An antibody Fv against a bacterial YcfA-like protein

The surface covered by this Fv, on a bacterial YcfA-like protein, combines a helix rich in lysine and arginine, the loop that follows it, a separate loop bearing acidic residues, and the C-terminal end of the chain. All structures and binding outcomes here come from computation, and none was measured in an experiment.

Target sequence: MKLPRDLGGTKLARTLCRKWGYKEIHQTGSHIILETEDPSHQRIAIPAHKSLKIGTLNSILRCVADHKSTTRERILDTL

Starting heavy and light variable domains: VH: QVQLVESGGGVVQPGGSLRLSCAASGFTFSRYFMHWVRQVPGKGLEWVAIIFTGGKMKYYADSVQGRFTISRDNSKKTLFLRMNSLRAEDTAVYYCAKDVYSDRSLAYWGQGTLVTVSS VL: DIQMTQSPSTLSASVGDRVTITCRASQGIEDDLAWYQQKPGKAPKLLIYKASTLQSGVPSRFSGSGSGTEFTLTITSLQPEDFATYYCQQDYYRLTFGQGTKVEIK

Structure prediction before any mutation:
Amino acid sequence: MKLPRDLGGTKLARTLCRKWGYKEIHQTGSHIILETEDPSHQRIAIPAHKSLKIGTLNSILRCVADHKSTTRERILDTL
Amino acid sequence: QVQLVESGGGVVQPGGSLRLSCAASGFTFSRYFMHWVRQVPGKGLEWVAIIFTGGKMKYYADSVQGRFTISRDNSKKTLFLRMNSLRAEDTAVYYCAKDVYSDRSLAYWGQGTLVTVSS
Amino acid sequence: DIQMTQSPSTLSASVGDRVTITCRASQGIEDDLAWYQQKPGKAPKLLIYKASTLQSGVPSRFSGSGSGTEFTLTITSLQPEDFATYYCQQDYYRLTFGQGTKVEIK
């Protein structure tokens, strides 16, 4: 699996809200705070950077994929 | 192999209620979003509802909002659509569908169950 | 909701023809568009997703293109089994289908 090197935090957050059942609850400075209730409650923070570092992107994708019982690849395909 | 089998369709009077079921097999049901899509005979497709894997998040087409309830039982691999306050325009074949990625595309469909609302 | 408008509504064609169907979204949907084929009495069959990716088992004479608001489905050499109704569908936000395009024998 190859992670994109130019993906922005806003685009990731927007996709998670549109397709993966998250809602933005607020933005604290440089982070976008998302919550979901399905399958259970989860709160995550996404840096609002124009381009996410690969390690940060991978950590967010893993966290979402584990919670949603899906794969990082499936999330990437929806971007 | 993926199989989706709808049941529970029939004839009902306006204002009546029905509950549709969709039995799923051949995949890990709890890992996929599920949909209902309907089609008036001889007409086009209309998306009705989506339910997320945990069964807590749901979205509906405006035409059915407040009247229909989508639900799922992951232990029984079954999807449901409870339809209340039925109207003549709800007459359609109702399909159960599984997406491939989240709410991206509907690669697997059942054969549908007919709901007829008439006096 | 995002409205999807197909054209033409009906298309007459002969075996061997190149057929093009268009689909327009009421707002930008990036490449979140799928195409389906449906024959009478059957459930729809997925042909193309993500605007241009062929579903497994779909003949290569089918292709999709476009992004944003304008999309096309092309059949490069129409076969007898391709006479059917075709639907586009967006999955950018929820799902919305186009009204369908019936491809008929000329």

Numbering runs sequentially along each chain, and residues not labelled heavy or light belong to the target. In the starting model, light E30, D32 and D91 formed salt bridges with the basic patch of K11, R18 and K19. Heavy F33 and F52 lay against W20, the backbone of heavy residues 54 to 57 hydrogen-bonded to D38, and CDR-H3 reached K19, R74 and T78. Each mutant was compared with the working design, the best one up to that point.

Heavy S102G, in CDR-H3, strengthened predicted binding and entered the working design. The serine had only grazed T78, and the glycine sat lightly against K19, W20 and T78. Light E30 gained a salt bridge to R18, while light K50 lost its hydrogen bond to the D77 backbone. Glycine's small size and flexibility may have let the loop settle more comfortably.

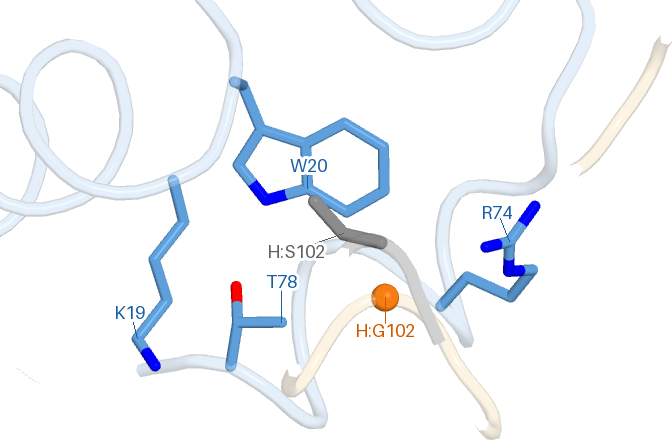
Heavy S102G near K19, W20, R74 and T78, with the old side chain in gray, the new one in orange and target residues in blue. Each close-up shows one of several predicted models, with close polar atoms joined by dashes; a bond that most other predictions lack is treated as absent in the text.

Predicted affinity improved with heavy Y101Q, which was also kept. The tyrosine had rested on R74, whereas the glutamine lay against W20 and hydrogen-bonded to T70, and heavy R31 picked up a bond to the S69 backbone. A slimmer, flexible amide seems to suit this partly polar spot better than a ring.

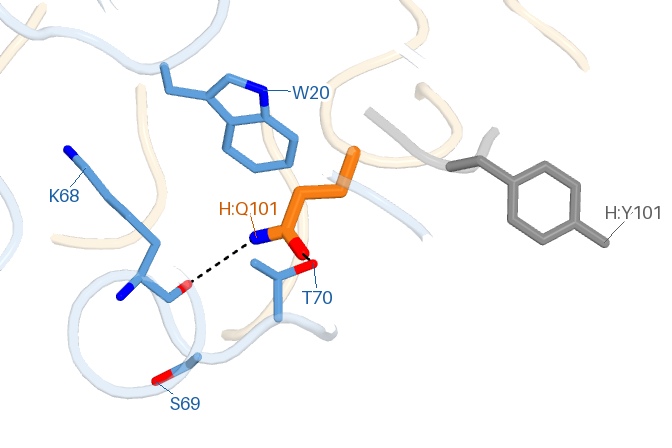
Heavy Y101Q with W20, K68, S69 and T70, the old binder superposed on the new pose.

Heavy D103G produced roughly equivalent modelled binding and was not adopted. By this stage the CDR-H3 aspartate only brushed T78, and the glycine made no lasting contact, so there was apparently little to lose.

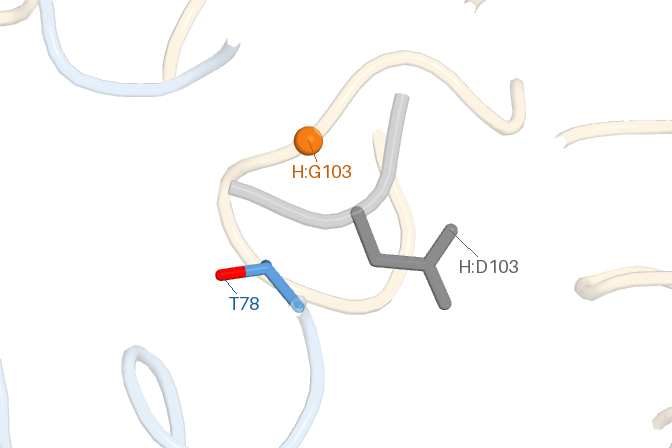
Heavy D103G beside T78.

The heavy K56H mutant, in CDR-H2, was predicted to perform on par with the working design, which stayed as it was. Histidine reproduced the lysine's backbone bond to D38, its packing there and its bond to the P39 backbone. Light E30 gained a salt bridge to R14 without evident benefit. The lysine's full positive charge seems to have been dispensable.

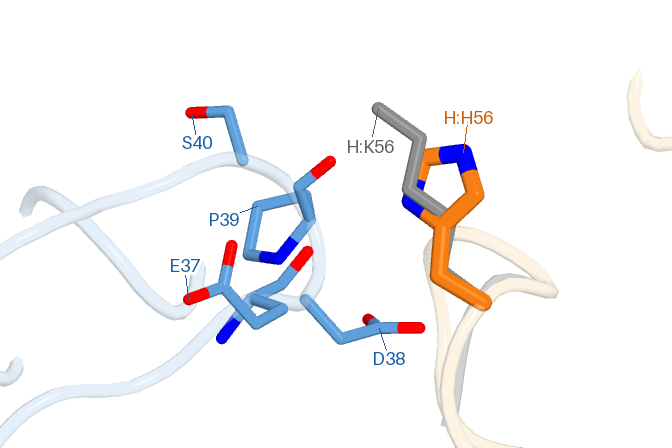
Heavy K56H alongside E37, D38, P39 and S40.

Heavy M57R was predicted to disfavor complex formation strongly. The methionine had lain against G21 and D38 while its backbone bonded to D38. The mutant could not be placed reliably on the target, so its contacts offer no explanation, although a positive charge near K23 might be unwelcome.

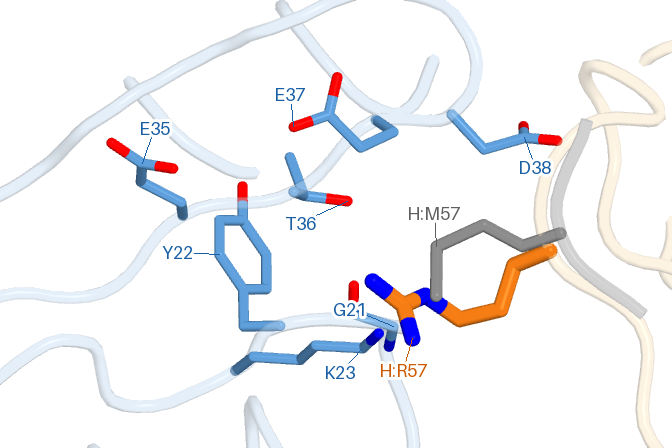
Heavy M57R, superposed on the earlier design's pose, near G21, K23, E37 and D38.

In CDR-H1, the heavy F33W form did worse than the working design in the prediction. Tryptophan kept the phenylalanine's contact with W20 and extended to K19, and heavy M57 now touched E37. These added contacts do not explain the loss; perhaps the larger ring fitted less comfortably.

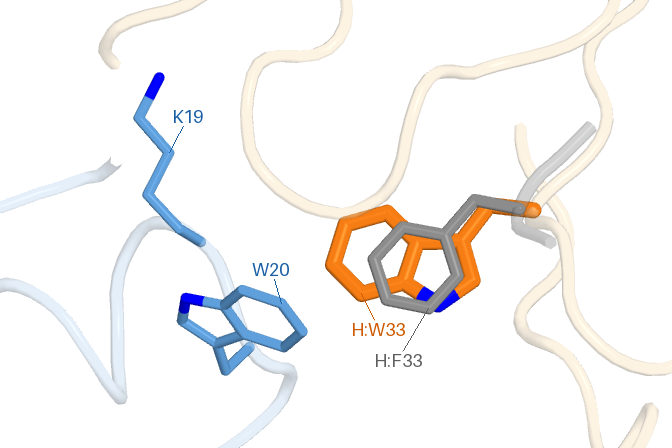
Heavy F33W against K19 and W20.

Heavy F33K weakened predicted binding. The lysine gave up packing on W20 for a hydrogen bond to the K19 backbone, and light E30 gained a salt bridge to R14. Neither apparently made up for exchanging an aromatic contact for a positive charge beside a basic patch.

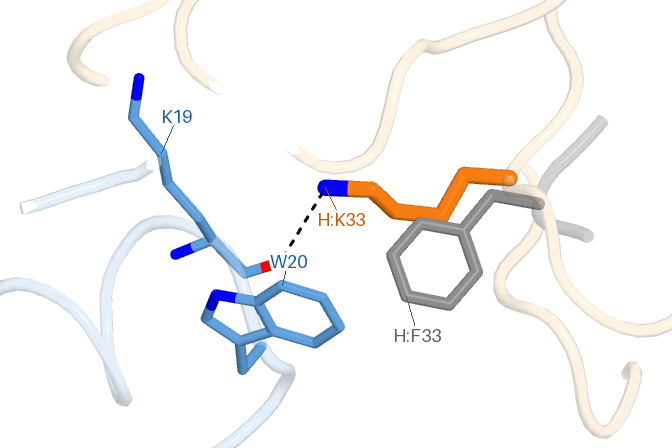
Heavy F33K next to K19 and W20.

Predicted affinity fell with light D32Y, in CDR-L1. The aspartate had formed salt bridges with R18 and K19, while the tyrosine leaned on K19 and T78 and bonded to the T78 backbone. Light Y92 also switched from a backbone to a side-chain hydrogen bond with R18. Charge pairing was probably worth more here than the added packing.

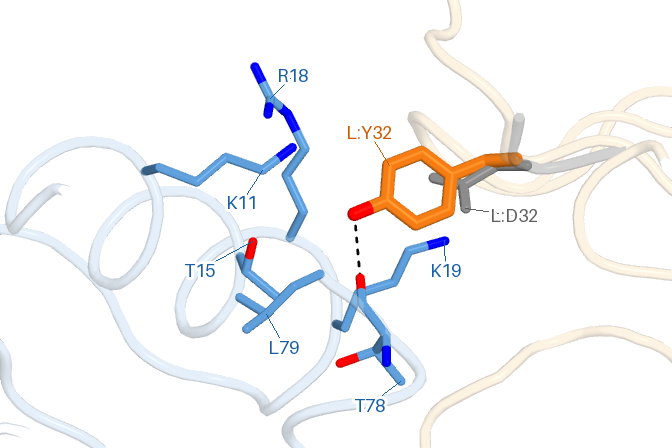
Light D32Y among R18, K19, T78 and L79.

Heavy D103L produced tighter modelled binding and joined the working design. Where the aspartate had hardly reached T78, the leucine packed against it. Since glycine had made no difference, the gain probably came from adding nonpolar surface, which suits threonine's methyl group, rather than simply from removing the charge.

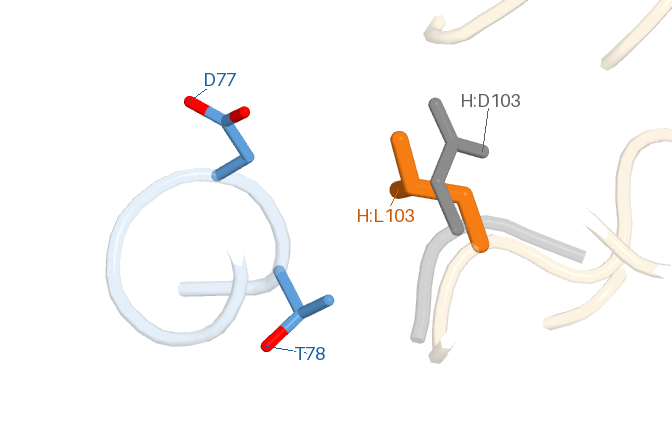
Heavy D103L near D77 and T78.

The heavy M57E mutant performed about as well as the working design in the prediction and was not taken forward. Glutamate retained the backbone bond and packing with D38, lost the G21 contact and formed a salt bridge with K23. That looks like an even trade, and it fits the idea that K23 disfavored arginine here.

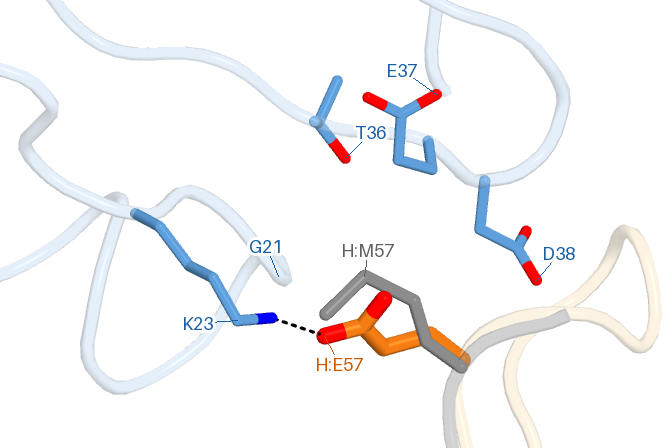
Heavy M57E with G21, K23, E37 and D38.

Heavy G54H, in CDR-H2, was predicted to make complex formation much less favorable. The histidine kept the glycine's backbone bond to D38, and added packing on P39 and a bond to its backbone. However, heavy G55 and K56 lost their backbone bonds to D38, and heavy F33 came off W20. A bulky side chain here probably distorted or displaced the turn that cradles D38.

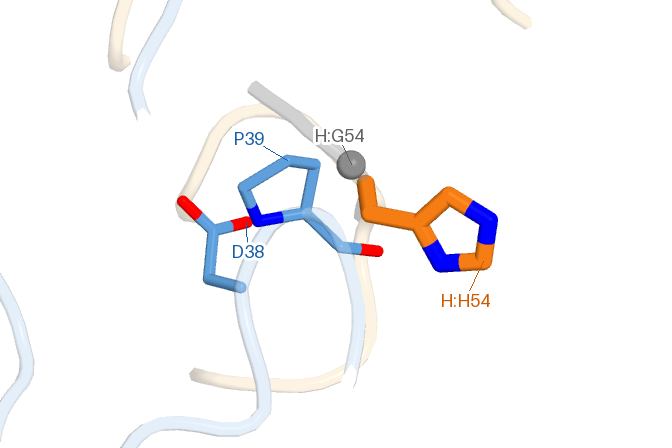
Heavy G54H beside D38 and P39.

The heavy G55K form did worse in the prediction than the working design. The glycine's backbone bond to D38 gave way to a glancing contact, and heavy K56 lost its own backbone bond there. Heavy F33 and F52 both left W20, although heavy M57 reached E37. The turn's shape evidently mattered more than placing a positive charge near the aspartate.

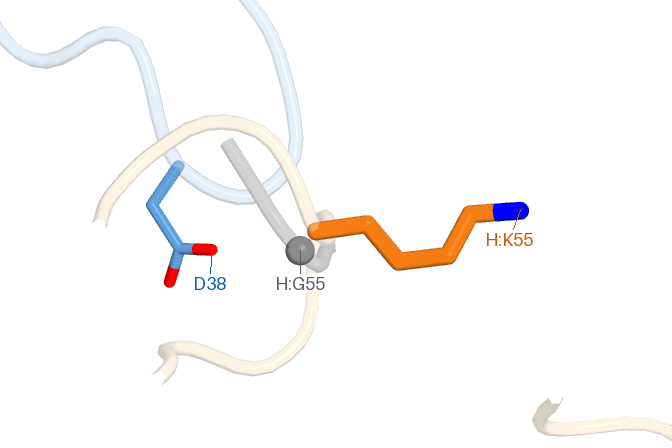
Heavy G55K near D38.

Heavy F33S weakened computed binding. Serine made no persistent contact, heavy F52 also lost W20, and heavy R104 no longer lay against K19. With larger, charged and smaller replacements all faring worse, phenylalanine appeared to offer the best-matched size and character for W20.

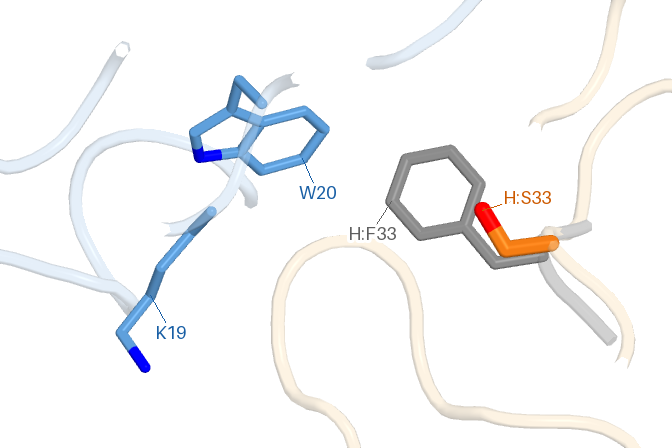
Heavy F33S with K19 and W20.

Predicted affinity dropped sharply with heavy G102R. In place of the glycine's light contacts with K19, W20 and T78, the arginine packed against D77 and formed a salt bridge with it. Heavy K56 gained packing on P39, but heavy Q101 lost its bond to T70. As glycine had also outdone serine, this position probably needs to stay small for CDR-H3 to seat well.

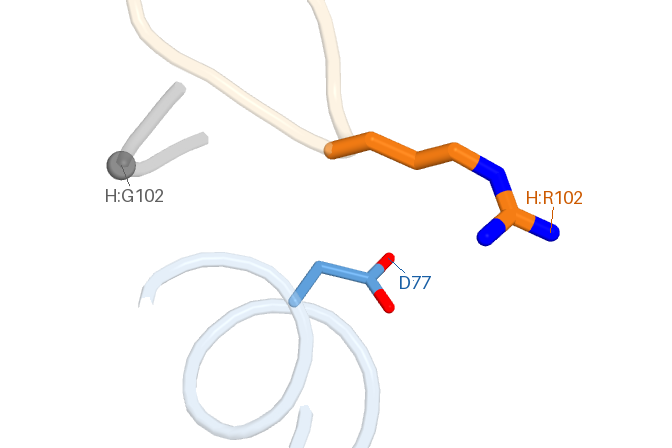
Heavy G102R and D77, the old binder superposed on the new pose.

Heavy T53R, in CDR-H2, produced far looser modelled binding. The threonine had by then been hydrogen-bonding to D38, whereas the arginine reached over to K68, lying against it and bonding to its backbone. Heavy R104 gained a bond to the R18 backbone. Losing a short partner for D38 and putting a positive charge beside a lysine plausibly outweighed these gains.

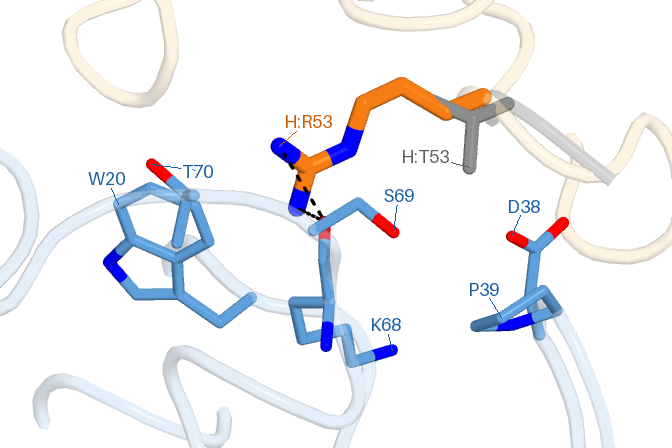
Heavy T53R among W20, D38, P39 and K68.

The best design overall carried heavy S102G, Y101Q and D103L, all in CDR-H3. It was predicted to bind far better than the starting Fv, with moderate confidence in the modelled interface.

Final sequences: VH: QVQLVESGGGVVQPGGSLRLSCAASGFTFSRYFMHWVRQVPGKGLEWVAIIFTGGKMKYYADSVQGRFTISRDNSKKTLFLRMNSLRAEDTAVYYCAKDVQGLRSLAYWGQGTLVTVSS VL: DIQMTQSPSTLSASVGDRVTITCRASQGIEDDLAWYQQKPGKAPKLLIYKASTLQSGVPSRFSGSGSGTEFTLTITSLQPEDFATYYCQQDYYRLTFGQGTKVEIK

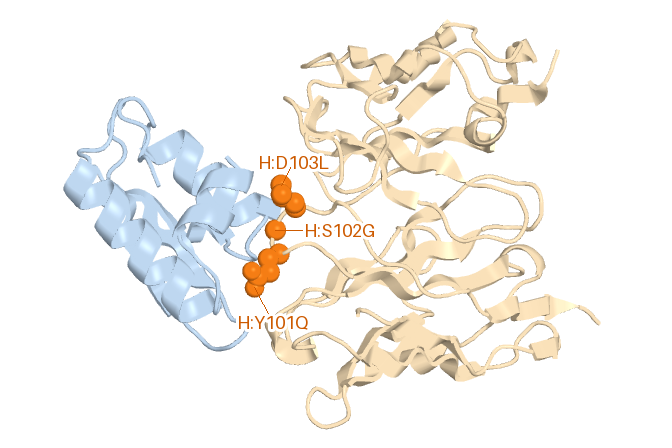
The whole final complex, with the target in pale blue, the binder in pale orange and side chains that differ from the start as orange spheres.

For this target, the predictions favor acidic light-chain residues facing K11, R14, R18 and K19. Light E30, D32 and D91 supplied these, though only light D32 was tested. They favor phenylalanine at heavy 33, alongside heavy F52, against W20, and a compact CDR-H2 turn around D38, with threonine at heavy 53 and glycines at heavy 54 and 55. Heavy 56 tolerated histidine, and heavy 57 tolerated glutamate. In CDR-H3 they favor glutamine at heavy 101 to bond with T70 and R74, glycine at heavy 102, and leucine at heavy 103 against T78. They argue against bulk at those glycine positions, positive replacements at heavy 33, 53 and 57, and new contacts gained at the expense of the hold on W20, D38 or the basic patch.